Engineer: The target is large ribosomal subunit protein bL21 from Psychrobacter arcticus: MYAVIKTGGKQHRVVVNELLKVELLKAETGETIKFEDVLMIVDGETVKIGQPIVEGASVEVEVVEHGRGEKIRIVKHNRRKHYHKEQGHRQWYTLLKIKAINA

The starting antibody Fv, numbered sequentially along each chain, is: VH: EVQLVESGAEVKKPGSSVKVSCKASGDTFSKGAISWVRQAPGQGLEWMGGIILSFDLANYAQKFQGRVTITADESTSTAYMELSSLRSEDTAVYYCARKSWTRSPSSSRSKLKAVWGQGTTVTVSS VL: QSALTQPASVSGSLGQSVTISCTGSSSNGFEIIYVSWYQQHPGKAPNLMIYDEDRASGVSNRFSGSKSGNTASLTISGLQAEDEADYYCSSLAEYDYKVFGGGTKLTVL

Here is the predicted structure of the unmutated complex.
Amino acid sequence: MYAVIKTGGKQHRVVVNELLKVELLKAETGETIKFEDVLMIVDGETVKIGQPIVEGASVEVEVVEHGRGEKIRIVKHNRRKHYHKEQGHRQWYTLLKIKAINA
Amino acid sequence: EVQLVESGAEVKKPGSSVKVSCKASGDTFSKGAISWVRQAPGQGLEWMGGIILSFDLANYAQKFQGRVTITADESTSTAYMELSSLRSEDTAVYYCARKSWTRSPSSSRSKLKAVWGQGTTVTVSS
Amino acid sequence: QSALTQPASVSGSLGQSVTISCTGSSSNGFEIIYVSWYQQHPGKAPNLMIYDEDRASGVSNRFSGSKSGNTASLTISGLQAEDEADYYCSSLAEYDYKVFGGGTKLTVL
């Protein structure tokens, strides 16, 4: 069984016990969040498709951490001419663990 | 209702270790996280680390990495913070804290609740 | 050498409003994220007042949080004697998960 949720303007396919990186959420580590913006649920041969939301469905997650993701390369020349300092600008993310999918 | 009860005050010698307990009552211990915060006399608050109870996963502030160990025992509803290689600068009140709230788009109001232990005074005699 | 700077003290008269600031260190490039505010009376544990802009359970609407740029603000309107306390801000931090400001003593005149 998997679900598709929408958070941070992006869609995510999720399965129970999966770790998922999403756009930074206003939440603390260890907090449980219930997502109700469920676009689809697939359970074997059964498919529920939202219009746009599957009514009554939810995905429960636990916040594992907040961190910074992939660097956006910013090249700076700020020392001797033979050195190039590469400084990445990293986007914040929230790492979630999928606890339950409620259809 | 949730209560956090910490172990009693301790006096320690430099170089030793201290282990402070934090017993939770009034809710399910297996959910949420326990944080540890200390406050030296006349000083501000300092976050030391925390543990996510459902994963038994501890995280530590960089300053304390290698000296602090945070654990939990679900069977006794108790979290522990052990600080080793004690110095006089570690003299402080040590608090455990728990935040427990659920956010949902269907909920018109999020209610944030935090519970703090009473604090454990640790004195490191020089 | 806190990554968050608060004024050491602020004061106000009964019934007035005061604002306590919390600024991320620009010299260290510290960006504030979801600032929380805690109230602490002498000899007691801290009490959560504000998470980002949301009041904690049981907290009077006289307390409000806001953010502009890299500065968060706690505003207390209609000051009462009981508001005299130390106030701490905190923010998320990548490696420490949370950092606290140095604290602000509020005196009610």

Analyst: Every structure here is a computed model of target and binder together, and every outcome is a prediction from such models, not a measurement.

Engineer: The first step is heavy-chain P105Y. What does it do?

Analyst: P105, in CDR-H3, has no consistent contact with the target. Predicted binding is about the same, so the parent sequence stays. The tyrosine finds no lasting partner either. The pose shifts, and light-chain Y95 gains hydrogen bonds to target H82 and H84 while light-chain Y34 and Y51 lose theirs to the target backbone, possibly an even trade.

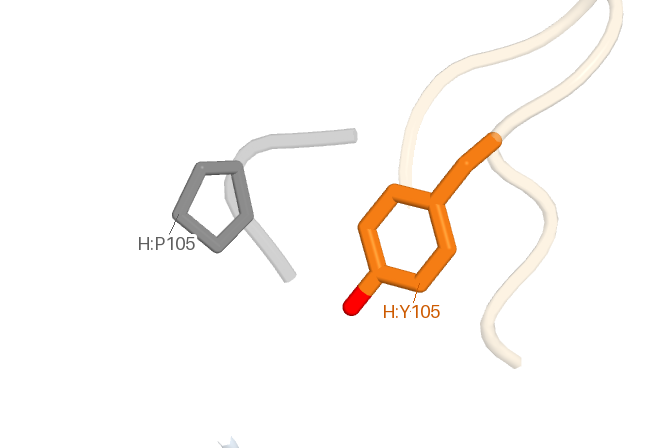
Heavy-chain P105Y, with the old binder laid onto the new pose, the old side chain gray and the new one orange; target residues, blue in close-ups, are too distant to appear. The close-ups each come from a single predicted structure, whose polar contacts are dashed; some don't hold up in repeat predictions, and the text doesn't count them.

Engineer: What about heavy-chain A33S/W101H?

Analyst: A33 grazes target T29 and G30, while W101 lies against target E31 and hydrogen-bonds to it. The pair is expected to make little difference and is not kept. S33 still brushes T29, and H101 rests on E31 without the hydrogen bond. New packing of heavy-chain L112 against target E28 may compensate.

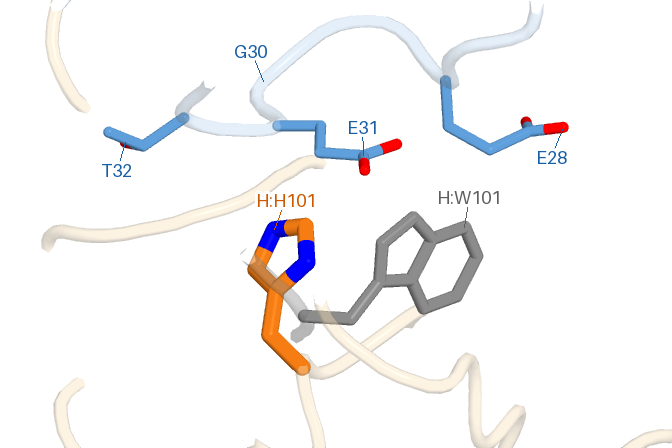
Heavy-chain W101H with target E28, G30, E31 and T32.

Engineer: And heavy-chain W101K with light-chain I33Y/A93H?

Analyst: Heavy-chain W101 holds target E31, light-chain I33 sits against target L24 and W92, and light-chain A93 just reaches W92. Predicted binding is far weaker, and the swaps are dropped. No reliable pose emerges, so contacts cannot explain the loss or assign it to one swap.

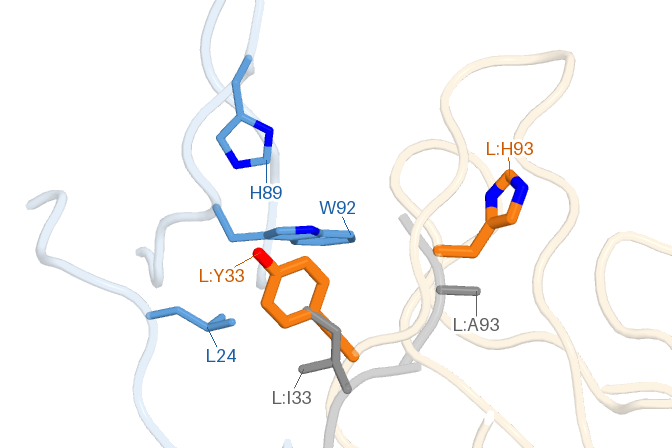
Light-chain I33Y/A93H with target L24, H89 and W92.

Engineer: How does heavy-chain F55L fare with light-chain D96R?

Analyst: F55, in CDR-H2, covers target E62, V64 and K97, while D96, in CDR-L3, has no regular partner. This step is expected to help and becomes the parent sequence. L55 keeps V64 and K97. R96 reaches target T29 and forms a salt bridge with target E65, and light-chain E31 picks up target W92. Replacing an acid near a target glutamate makes chemical sense, but neither swap is tested alone.

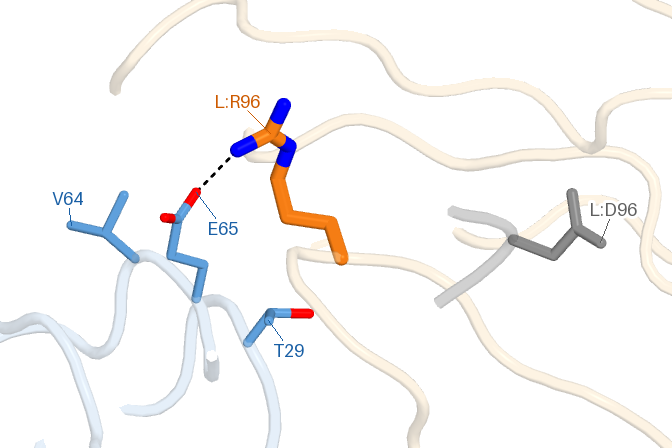
Light-chain D96R with target T29, V64 and E65, the old binder laid onto the new pose.

Engineer: What happens with light-chain R96K?

Analyst: R96 has that contact with target T29 and the bridge to E65. The prediction is essentially unchanged, and arginine stays. Lysine only skims T29 and loses the bridge, while heavy-chain K31 gains one to target E60. The E65 bridge therefore seems dispensable, or at least replaceable.

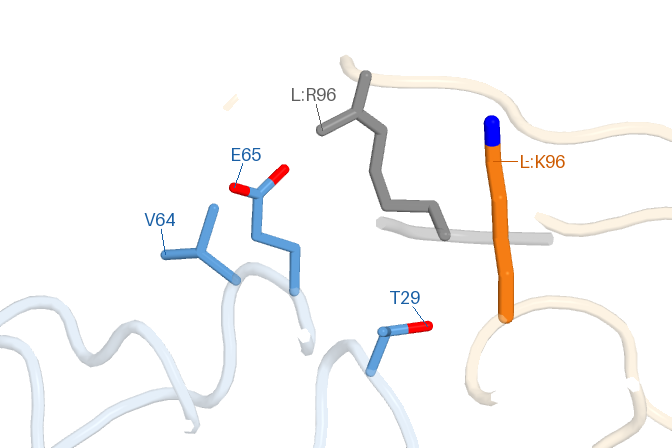
Light-chain R96K with target T29, V64 and E65.

Engineer: What does light-chain Y51E do?

Analyst: This framework tyrosine lies along target K26 and E28 and hydrogen-bonds to the backbone of A27. Predicted binding is stronger, so E51 enters the parent sequence. Its own contacts don't explain why, since it sits near the like charge of target E28. Light-chain Y34 moves off target L24 and onto A27 and E28, so the benefit may come from resettling on this loop.

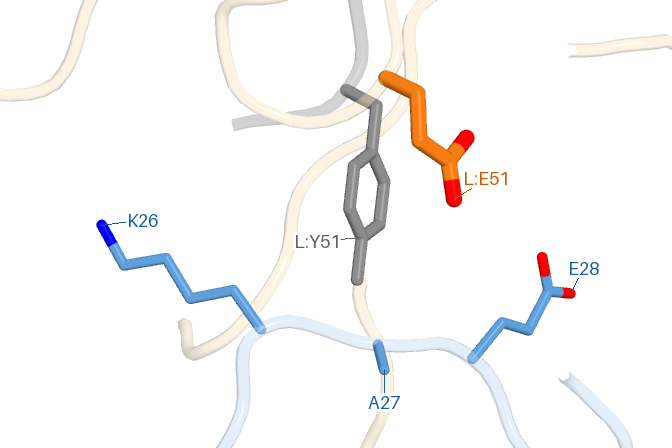
Light-chain Y51E with target K26, A27 and E28.

Engineer: And light-chain Y34L?

Analyst: Y34, in CDR-L1, now rests on target K26, A27 and E28. The swap is expected to hurt and is set aside. Leucine touches the same residues, but the heavy chain rearranges. Its I52, L55 and K99 lose packing on target V64, K97 and E28 respectively, which may outweigh new contacts with target T29, T32 and E36.

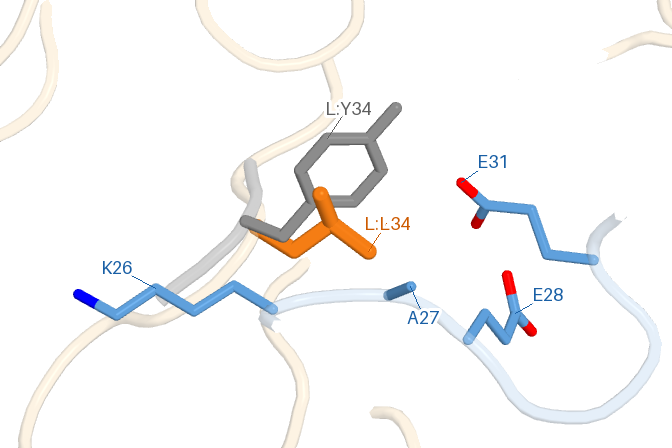
Light-chain Y34L with target K26, A27, E28 and E31, the old binder laid onto the new pose.

Engineer: Suppose heavy-chain R103Y is paired with light-chain E94D?

Analyst: R103 hydrogen-bonds to the backbone of target K26 and pairs its own backbone with that of T32. E94 leans on target R68 and W92 and forms a salt bridge with R90. Predicted binding is much weaker, so the parent sequence stands. There is no trustworthy pose to inspect. Losing arginine's charge and reach, or shortening the acid, could each be responsible.

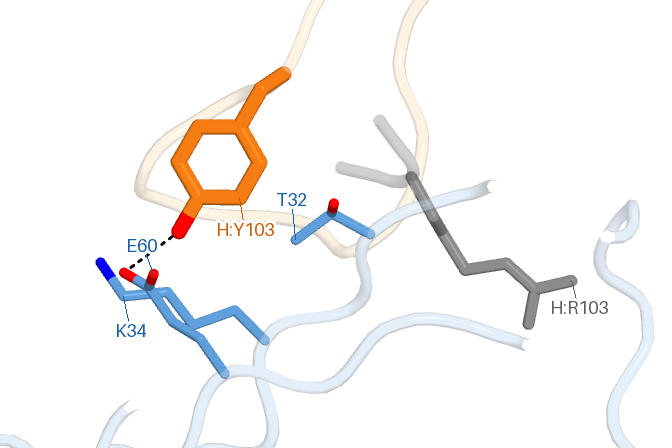
Heavy-chain R103Y with target T32, K34 and E60, the old binder laid onto the new pose.

Engineer: What comes of heavy-chain S54R/L55V?

Analyst: S54 hydrogen-bonds to target E62, and L55 contacts target V64 and K97. Together the swaps are expected to hurt, and neither is kept. R54 forms salt bridges with target E60 and E62 and also reaches target K99, while V55 touches E62 and K97 but leaves V64. Exposed salt bridges often repay little of the cost of shedding water, so they may not offset the lost hydrophobic contact.

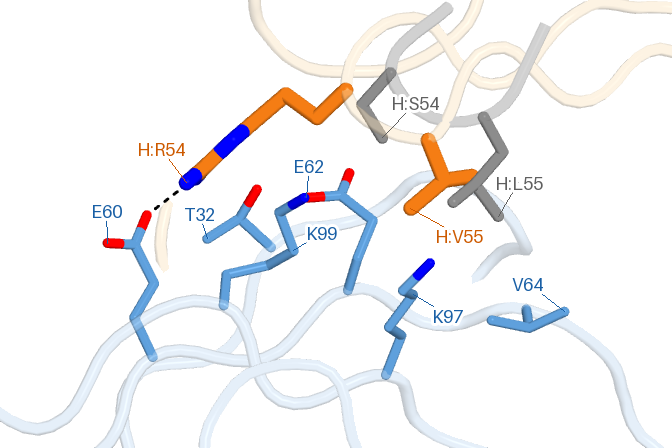
Heavy-chain S54R/L55V with target T32, E60, E62, V64, K97 and K99.

Engineer: How about heavy-chain K99N?

Analyst: K99 lies against target E28 and forms a salt bridge with it. Predicted binding holds about level, and lysine remains. Asparagine scarcely reaches target E28 and E31, but the backbone of heavy-chain G32 gains hydrogen bonds to target G30 and E62, perhaps making up the difference.

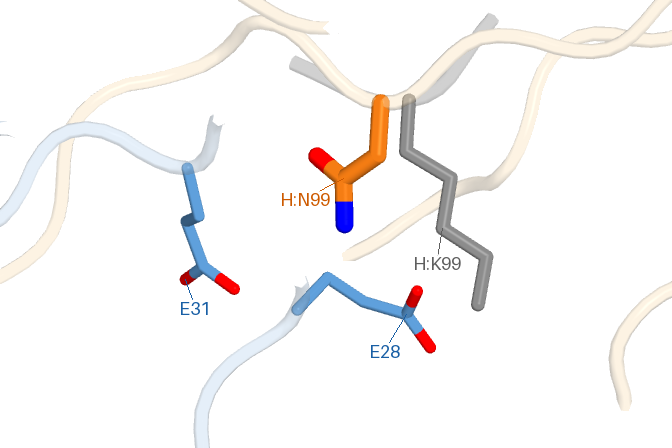
Heavy-chain K99N with target E28 and E31.

Engineer: What about heavy-chain A33T with light-chain Y34L/E51Y?

Analyst: A33 brushes target T29 and G30, Y34 covers target K26 through E28, and E51 sits near E28. Predicted binding is far stronger, and this becomes the parent sequence. T33 settles against target G30, and L34 against K26 and A27. The restored Y51 packs with target E28 and E31, hydrogen-bonding to the E28 backbone and to E31. Heavy-chain T102 and S104 also engage target T32 and E36.

Earlier predictions went against L34 alone and preferred E51 to tyrosine, so context matters. Perhaps the smaller leucine lets Y51 sit differently, but the contribution of T33 cannot be separated out.

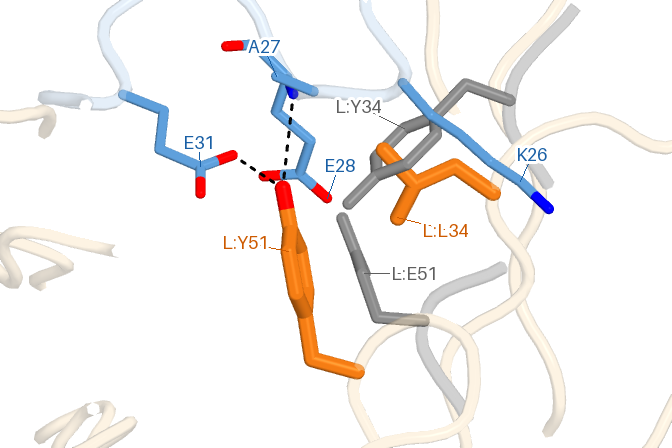
Light-chain Y34L/E51Y with target K26, A27, E28 and E31.

Engineer: And heavy-chain L55F/T102V?

Analyst: L55 touches target V64, and T102 touches target T32. This step is expected to hurt and is not carried forward. F55 adds target E62 and K97, and V102 keeps T32. However, heavy-chain T33 leaves target G30, and heavy-chain R103 and S104 lose hydrogen bonds to target K26 and E36. Those losses may be the cost, though either swap could cause them.

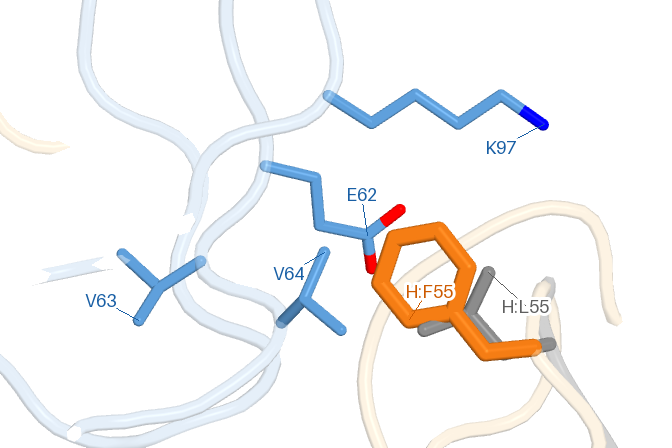
Heavy-chain L55F with target E62, V63, V64 and K97.

Engineer: What does heavy-chain L55W/S106Y give?

Analyst: L55 rests on target V64, and S106 hydrogen-bonds to target E36. No real change in binding is predicted, so the parent sequence is retained. W55 spreads over target L19, V64 and K97 and hydrogen-bonds to E62. Y106 merely grazes target D37, and heavy-chain S104 also lets go of E36. A gain at one site may cancel a loss at the other.

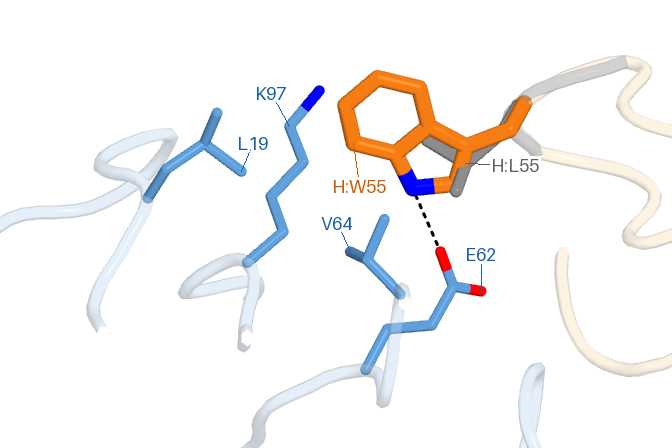
Heavy-chain L55W with target L19, E62, V64 and K97.

Engineer: How does heavy-chain K31R do with light-chain Y51H?

Analyst: K31 lightly touches target T32 and E62, while Y51 packs and hydrogen-bonds at target E28 and E31. Predicted binding is weaker, and both swaps are dropped. R31 gains a salt bridge to target E60. H51 keeps the E28 packing and the E31 hydrogen bond but loses the backbone bond and the E31 packing, and light-chain D52 loses its bridge to target K26. A looser hold on that loop is a plausible cause, though the swaps are not separated.

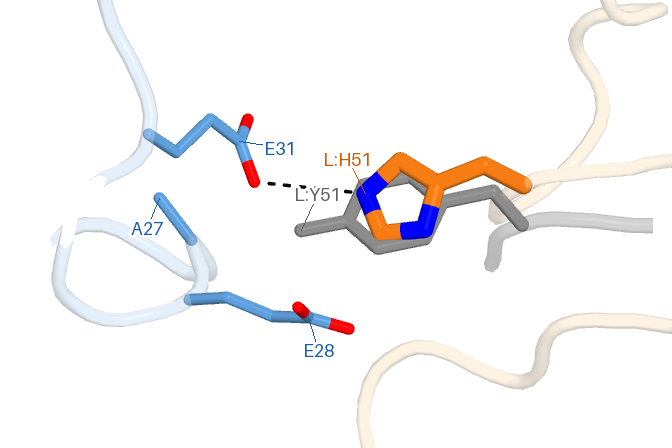
Light-chain Y51H with target A27, E28 and E31.

Engineer: Which design comes out best overall?

Analyst: The one carrying heavy-chain A33T/F55L and light-chain Y34L/D96R. Its predicted binding is far stronger than the start's, and its interface is modeled with confidence. The sequence is: VH: EVQLVESGAEVKKPGSSVKVSCKASGDTFSKGTISWVRQAPGQGLEWMGGIILSLDLANYAQKFQGRVTITADESTSTAYMELSSLRSEDTAVYYCARKSWTRSPSSSRSKLKAVWGQGTTVTVSS VL: QSALTQPASVSGSLGQSVTISCTGSSSNGFEIILVSWYQQHPGKAPNLMIYDEDRASGVSNRFSGSKSGNTASLTISGLQAEDEADYYCSSLAEYRYKVFGGGTKLTVL

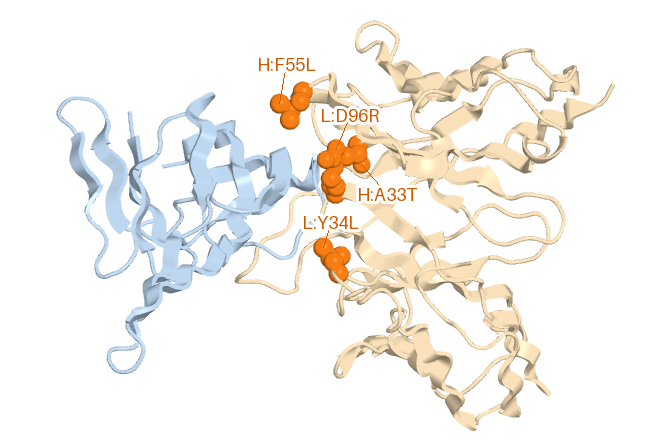
The whole final complex, with the target pale blue, the binder pale orange and side chains that differ from the start as orange spheres.

Engineer: So what does this target want from a binder?

Analyst: The predictions favor a close hold on the target's K26 to E28 loop and the strand that follows. At the loop, that means aliphatic light-chain L34 together with light-chain Y51, an aromatic that also hydrogen-bonds. Charges are matched, with light-chain D52 facing target K26, and light-chain K98 and heavy-chain K99 facing target E28, although the heavy-chain lysine can give way to asparagine.

Along target G30 to E36, the favored design places small heavy-chain T33 on G30 and lays CDR-H3 alongside. There, heavy-chain W101 and R103 engage target E31, R103 also bonds to the target backbone, P105 covers target I33 and F35, and the small polar S104 and S106 meet target E36. Elsewhere, it pairs heavy-chain S54 with target E62, a hydrophobic heavy-chain residue 55 with target V64, and aromatic light-chain Y95 with target L24, H66 and W92.

The predictions most disfavor heavy-chain R103Y with light-chain E94D, and heavy-chain W101K with bulkier light-chain residues 33 and 93. They also go against light-chain L34 alongside E51, and against adding salt bridges to target E60 while giving up existing packing.